User: The target is biphenyl 2,3-dioxygenase from Alphaproteobacteria, possibly a single domain of it: MSLGHGDLSKASLLSPEELEQSVVITDPSLPDNPMIFISEEFEKQTGYSPEESLGKNCRFLQGPETDPLAIEVIRKALSEKDELTIDILNYAKNGAKFWNRLRIRPLYSDSGEVLFFAGAQNPISKESVRPNSIKRISD

The starting design is a 68-residue minibinder: MEERIKKVKEKSKKRGIRLSVYLVLARALRAGFKVEDYLEYLRFIVKGVTEEELEKAVRLYEELKREQ

Predicted starting complex, target first:
């Protein structure tokens, strides 16, 4: 029996510490899994406002040098509702490229249904990038 | 969906509802949660959410649902 407000407490939604990081929440029940929340740090990191970001899929941060394999790994993880950590090249609004150690995890209801995905962005140096650190699609 | 998201963006802006407040709330309502049960979480993730903004968002959700 749930004792908290809403039956979302078991899903372990974002902690206060996670909300201080660059994080988004997406809604897979809507077409194309759009962002429905972005943190202040996400705005600072990317340069995009909520009005520019909400309602869009996170792929809008990708660009010409983004590795297509990383894109496919992300798509497969979301489809299979898996956790994922992957290094992906993203582009800020001003065009600056940055390497993002992206962490994706599903957020569950008390009944075990995936309600959201959380995506946490951690900028890393180019020297820290691990090519093909996660391979789940091409195998 | 792009057209529907644009409509939501426009109506939310006119009514002083932040889009993230509406979208998170709408997801909860689609899942059958009562607003009161979800309010603590919504306030936690979206800074400064008031009952007035929430009431506006609920009314917009019901309006858009009726238009389907």
């Amino acid at each position: 029996m749930s004792l908290g407000h809403g039956d979302l407490s078991k899903a372990s939604l974002l902690s206060p510490e996670e909300l201080e990081q660059s994080v988004v929440i997406t809604d897979p029940s809507l077409p194309d899994n759009p962002m429905i929340f972005i943190s202040e740090e996400f705005e600072k990191q990317t340069g995009y406002s909520p009005e520019e970001s909400l309602g869009k899929n996170c792929r809008f941060l990708q660009g010409p040098e983004t590795d297509p394999l990383a894109i496919e790994v992300i798509r497969k993880a979301l489809s299979e509702k898996d956790e994922l950590t992957i290094d992906i090249l993203n582009y800020a609004k001003n065009g600056a490229k940055f390497w993002n150690r992206l962490r994706i995890r599903p957020l569950y209801s008390d009944s075990g249904e995936v309600l959201f995905f959380a995506g946490a962005q951690n900028p890393i140096s180019k020297e820290s990038v691990r090519p093909n650190s996660i391979k789940r699609i091409s195998d | 969906m792009e057209e529907r998201i644009k409509k939501v963006k426009e109506k939310s802006k006119k009514r002083g509802i932040r889009l993230s407040v509406y979208l998170v709330l709408a997801r909860a309502l689609r899942a059958g949660f009562k607003v009161e049960d979800y309010l603590e979480y919504l306030r936690f993730i979206v800074k400064g959410v008031t009952e007035e903004e929430l009431e506006k968002a609920v009314r917009l959700y019901e309006e858009l649902k009726r238009e389907q």

Where do they meet?

Expert: Binder helices 2 and 3 cover a hydrophobic patch that includes target strand residues I36, F37, L115 and F116. Around it lie the target's N-terminal stretch and a loop carrying D27 and S29. All structures and outcomes here are computed, and none rests on a binding measurement.

User: What does the binder swap D37E do?

Expert: D37, in helix 3, only grazes target G6. The swap is predicted to be tolerated, with no gain, so the start remains the working design. E37 finds no lasting partner, which may explain the tie.

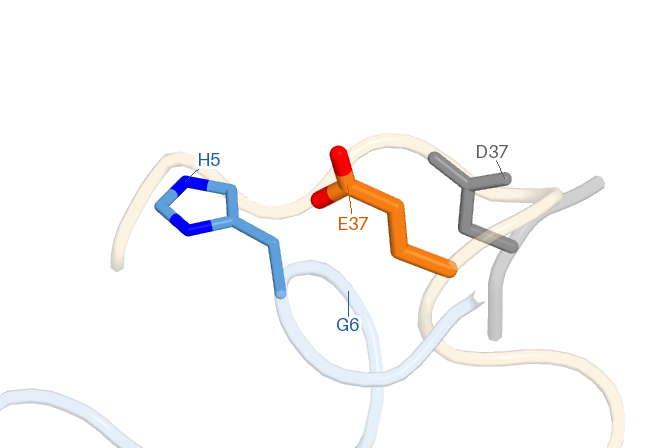
D37E near target H5 and G6, with the old side chain gray, the new one orange and target residues blue. The close-ups each come from a single predicted structure, whose polar contacts are dashed; some don't hold up in repeat predictions, and the text doesn't count them.

User: And D37L+F44D?

Expert: Besides D37, this replaces F44, which rests against target S15, P16 and L19 from the same helix. The variant ranks lower and cannot be placed reliably. A charge on that largely nonpolar surface is a plausible cause, though neither swap is tested alone.

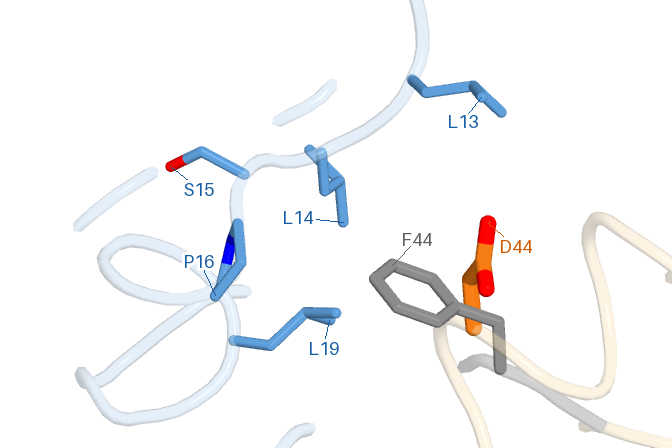
F44D beside target S15, P16 and L19.

User: What about R30P?

Expert: R30, in helix 2, forms a salt bridge with target D27, hydrogen-bonds to S29 and touches L30. This is a predicted loss, with the binding mode unresolved. Proline cannot make those polar bonds and may also distort the helix.

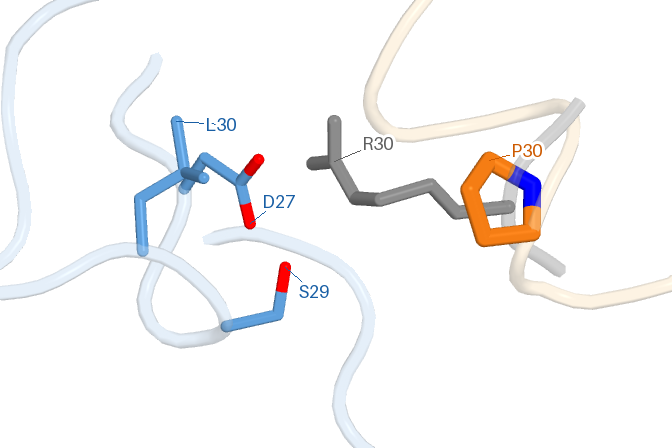
R30P laid onto the earlier design's pose, by target D27, S29 and L30.

User: How does R27N+F33Y fare?

Expert: R27, in helix 2, bonds to target D27 and S29 while lying against L115 and F116. Binder loop residue F33 touches target L8 and L115. The pair scores below the working design and has no dependable placement. Asparagine probably lacks the necessary reach and charge, but this variant cannot separate the swaps.

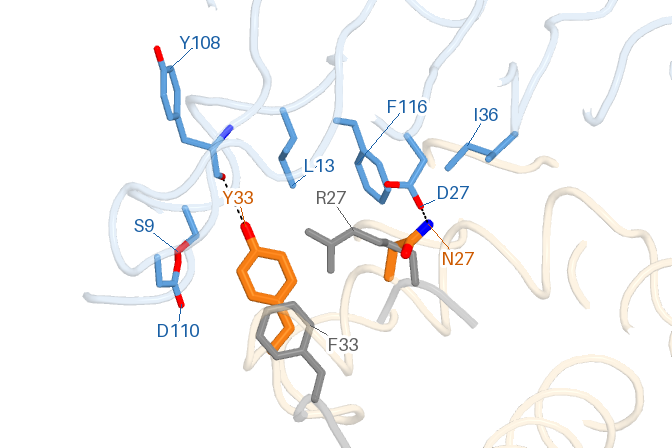
R27N+F33Y among target residues including D27, D110 and F116.

User: And R27H alone?

Expert: It replaces the same arginine that links target D27 to the hydrophobic patch, and is predicted to be damaging. The new contacts are uncertain, but a short, mostly neutral histidine seems unlikely to maintain the salt bridge.

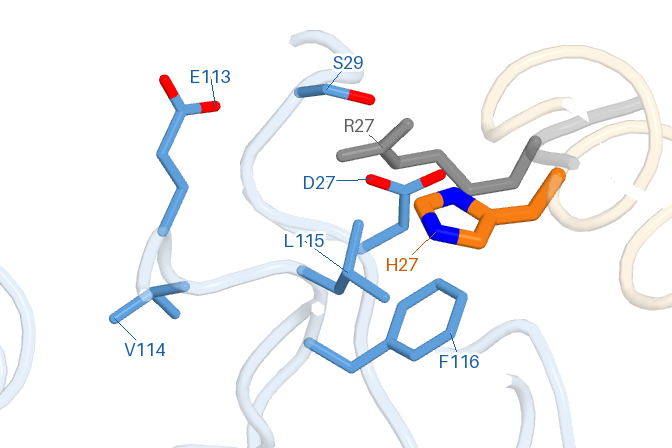
R27H facing target D27, S29, L115 and F116.

User: What happens with S20E?

Expert: S20, in helix 2, sits against target F37. The variant ranks lower, and its position on the target is unclear. A carboxylate may be costly to bury beside an aromatic ring.

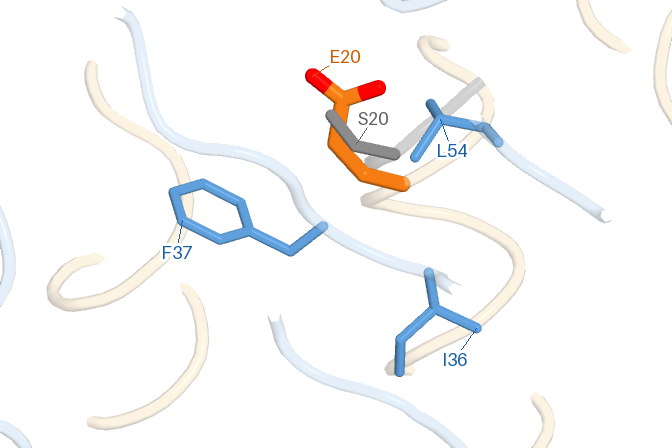
S20E beside target I36, F37 and L54.

User: And S20F?

Expert: Exchanging that serine beside target F37 for a ring brings a predicted loss. No trustworthy arrangement emerges, but the site may be too tight for a rigid, bulky group, even a hydrophobic one.

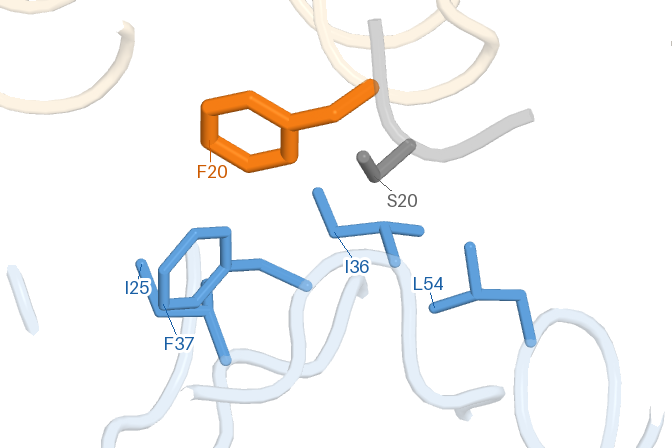
S20F with target I25, I36, F37 and L54.

User: What about its neighbor, with L19Y?

Expert: Binder L19 leans on L54 in a target loop. Tyrosine scores below it and leaves the docking uncertain. The larger, flatter side chain perhaps fits poorly where two leucines meet.

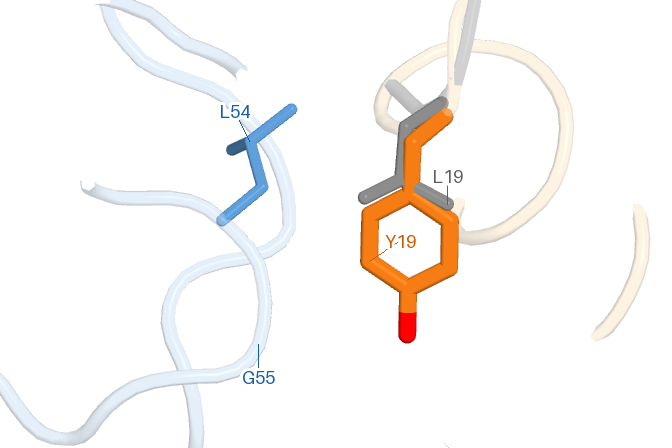
L19Y laid onto the earlier design's pose, near target L54 and G55.

User: What does S20F+F33V do?

Expert: S20 meets target F37, and F33 meets target L8 and L115. The combination is predicted to be damaging, with no clear binding mode. S20F already loses alone, so the valine's own effect is unknown.

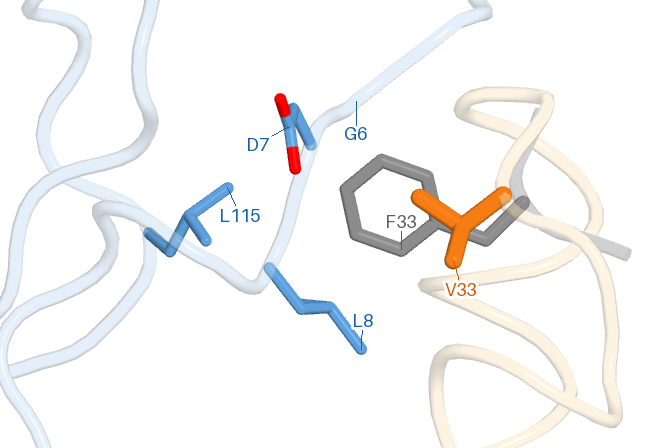
F33V near target G6, D7, L8 and L115.

User: And F44Y?

Expert: F44 lies against target S15, P16 and L19. This is a predicted gain and becomes the working design. Y44 still touches target P16 and L19 and adds a hydrogen bond to the L14 backbone, while binder R27 gains one to the backbone of target V114. The likely benefit is a polar anchor added without giving up the ring.

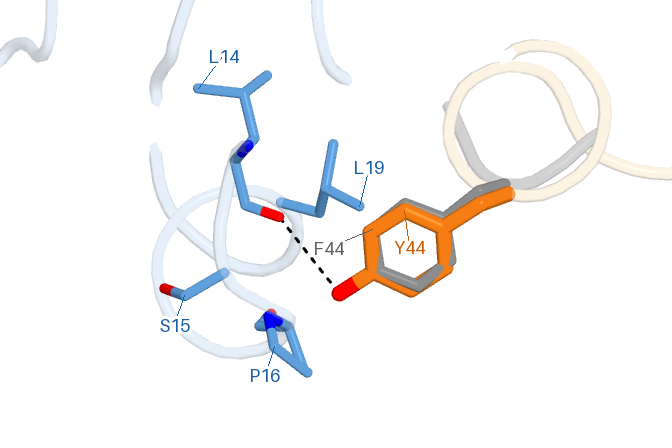
F44Y with target L14, S15, P16 and L19.

User: What about F33Y on that background?

Expert: Here F33 touches target S109 and L115. The variant ranks higher and is carried forward. Y33 keeps both contacts, reaches target D7 and L8, and hydrogen-bonds to the side chain and backbone of D110. A hydroxyl seems to suit this polar rim, which also suggests that R27N drives the loss in R27N+F33Y.

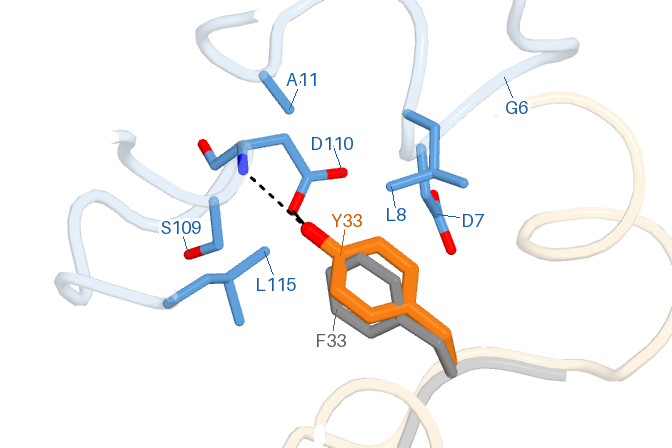
F33Y among target residues including L8, S109, D110 and L115.

User: How does S20Q compare?

Expert: S20 still contacts target F37. The swap is predicted to be tolerated, but the ranking is level and serine stays. Q20 touches target F37 and L54 and bonds to the I38 backbone, while packing by binder Y41 and I45 shifts, perhaps offsetting that. Being neutral and flexible may let glutamine fit where glutamate and phenylalanine do not.

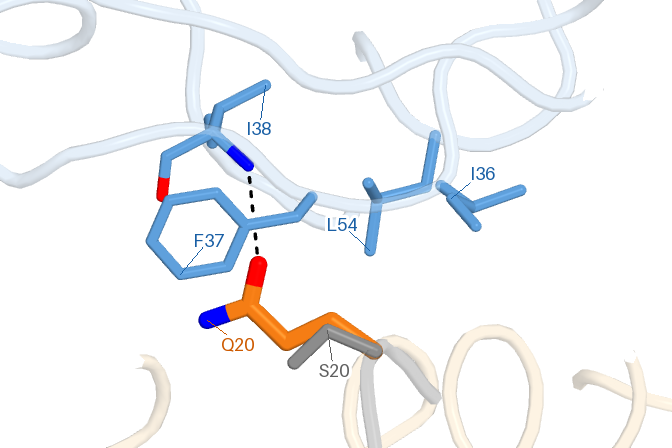
S20Q beside target I36, F37, I38 and L54.

User: And R27K?

Expert: R27 now forms salt bridges with target D27 and E113, and hydrogen bonds with S29 and the V114 and L115 backbones. Lysine brings a large predicted loss. It keeps the bonds to target D27, S29 and L115 but misses E113 and V114, and binder R30 and Y33 lose contacts too. Charge alone appears insufficient: arginine's forked head can bond in more directions.

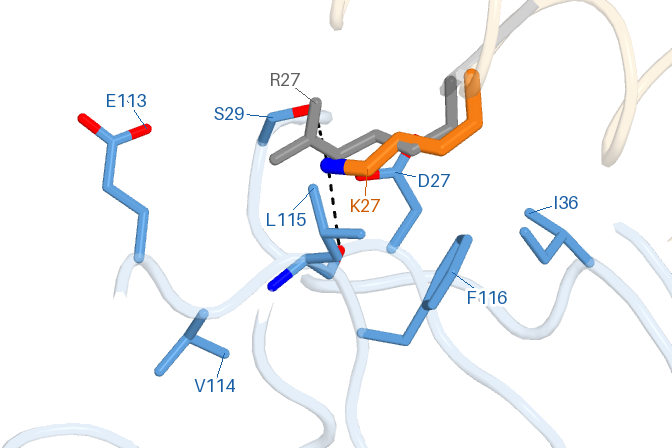
R27K facing target D27, S29, E113, V114 and L115.

User: What does E2S+D37E do?

Expert: E2, at the binder's N-terminus, has no regular partner, while D37 now sits against the like charge of target D7. The pair scores above the working design and replaces it. S2 brushes target P31, and E37 skims target H5, G6 and L8. Eased repulsion may help, but D37E is neutral in the starting design, so neither swap can take the credit.

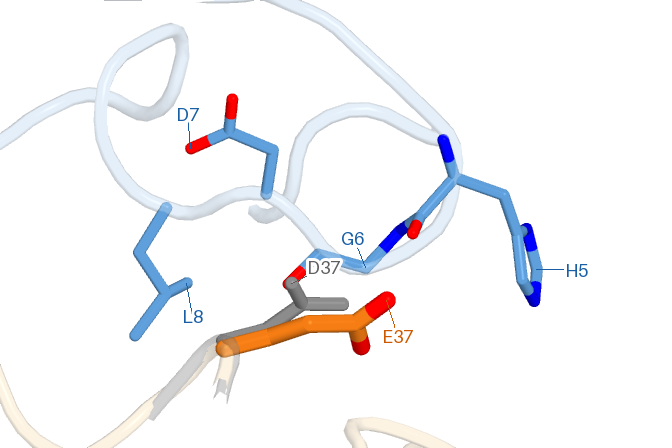
D37E near target H5, G6, D7 and L8.

User: And Y38A+Y41F?

Expert: Both tyrosines are in helix 3 and touch target L8, with Y41 also meeting target L13. The result is a large predicted gain, and both swaps are kept. A38 hardly reaches target L8, F41 settles against target L8 and F116, and binder K47 forms a salt bridge with target E40. Shedding bulk and a hydroxyl may seat the helix better, though the two effects are not separated.

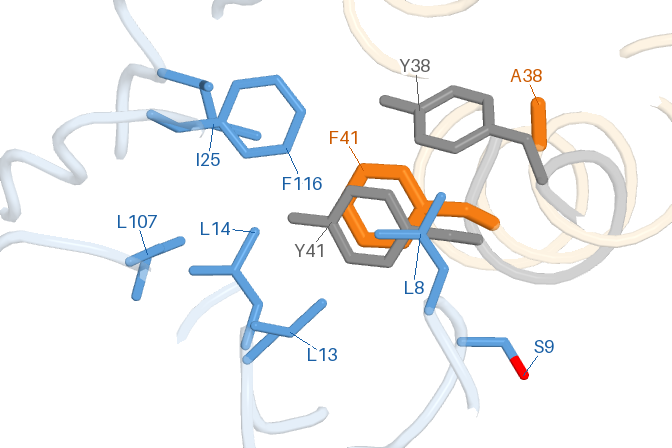
Y38A+Y41F with target residues including L8, L13 and F116.

User: What about R27I+K34S?

Expert: R27 holds its network around target D27 and E113, whereas binder loop residue K34 makes no persistent contact. The variant ranks far lower, without a reliable placement. Isoleucine's side chain cannot form those bonds, making it the likelier cause.

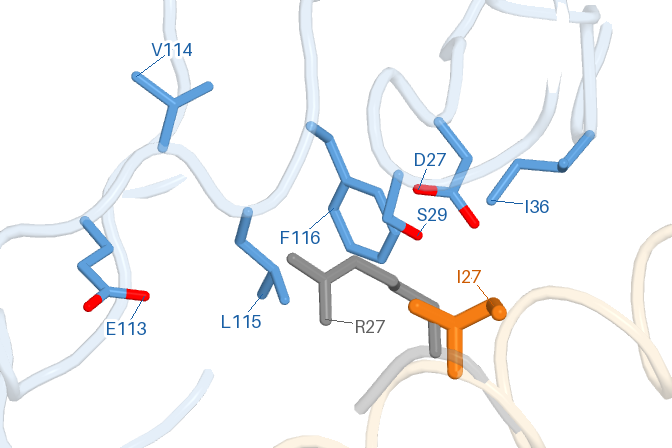
R27I facing target D27, E113, L115 and F116.

User: And M1R+F41D?

Expert: The terminal M1 touches target G55, and F41 lies against target L8 and F116. This pair is predicted to be severely damaging. R1 has no stable partner, and D41 ends up near the negative charge of target D7. Trading ring packing for repulsion probably matters, although M1R may contribute.

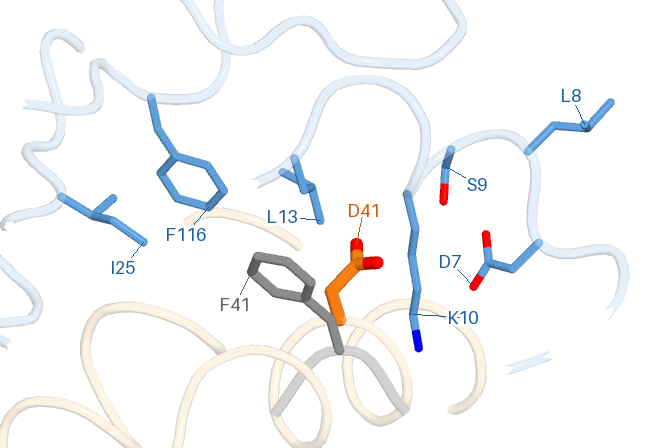
F41D near target D7, L8 and F116.

User: How does R30Y+E40T fare?

Expert: R30 bonds to target D27 and S29, while binder E40, in helix 3, has no consistent contact. The variant scores about level and is not adopted. Y30 and T40 only brush target S29 and S9, respectively. Elsewhere, binder F41 reaches target L13 and binder K47 pairs with target E20, possibly compensating. R30's salt bridge thus looks replaceable, and the loss with proline may owe more to helix disruption.

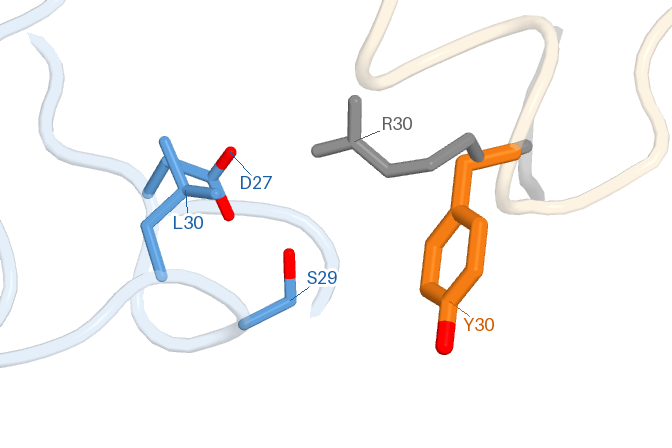
R30Y beside target D27, S29 and L30.

User: And S20L+Y33Q?

Expert: S20 contacts target F37, and Y33 rests on target L8, S109 and L115. The pair scores far below the working design, with its docking unresolved. Leucine may crowd position 20 and glutamine gives up a ring, but the blame cannot be divided.

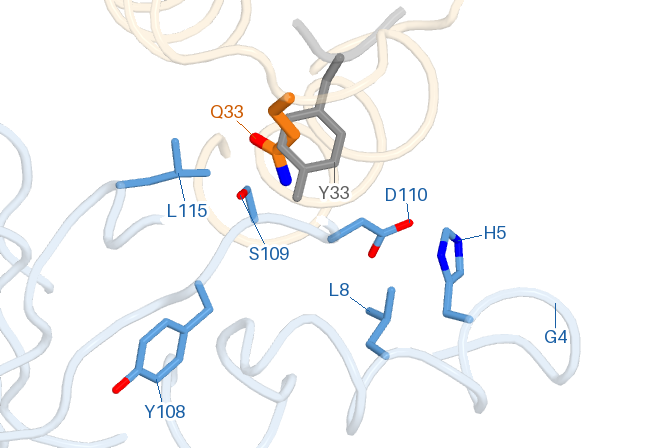
Y33Q near target L8, S109, D110 and L115.

User: Which design comes out best overall?

Expert: It carries E2S+F33Y+D37E+Y38A+Y41F+F44Y, ranks far higher than the start and has a confidently predicted interface.

Its sequence is: MSERIKKVKEKSKKRGIRLSVYLVLARALRAGYKVEEALEFLRYIVKGVTEEELEKAVRLYEELKREQ

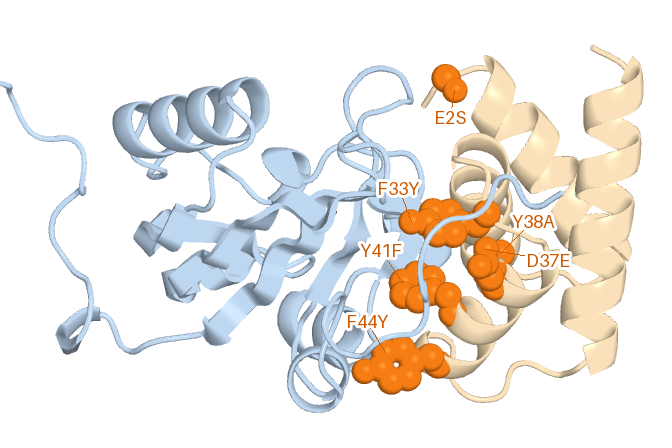
The final complex, with the target pale blue, the binder pale orange and side chains that differ from the start as orange spheres.

User: What does this target want from a binder?

Expert: The predictions favor arginine at binder position 27, joining target D27 and E113 to the V114 and L115 backbones. Every variant replacing it ranks lower, even with lysine. Along the same helix, they favor leucine at 19 against target L54 and a small or flexible neutral residue at 20 against target F37. Binder L23 and V24 cover target I36, and binder I45 and V46 cover target F37, though these four are never varied.

Aromatic rings carry much of the rest: tyrosine at 33 by target L8, S109 and L115, tyrosine at 44 bonding to the backbone of target L14, and phenylalanine at 41, together with alanine at 38, over target L8 and F116. The bonds from Y33 to target D110 do not persist in the final model, so they are a less certain guide.

The predictions argue against proline at 30, bulky rings at 19 or 20, and glutamate at 20. Aspartate at 41 or 44 also looks unfavorable, although that evidence comes only from paired swaps.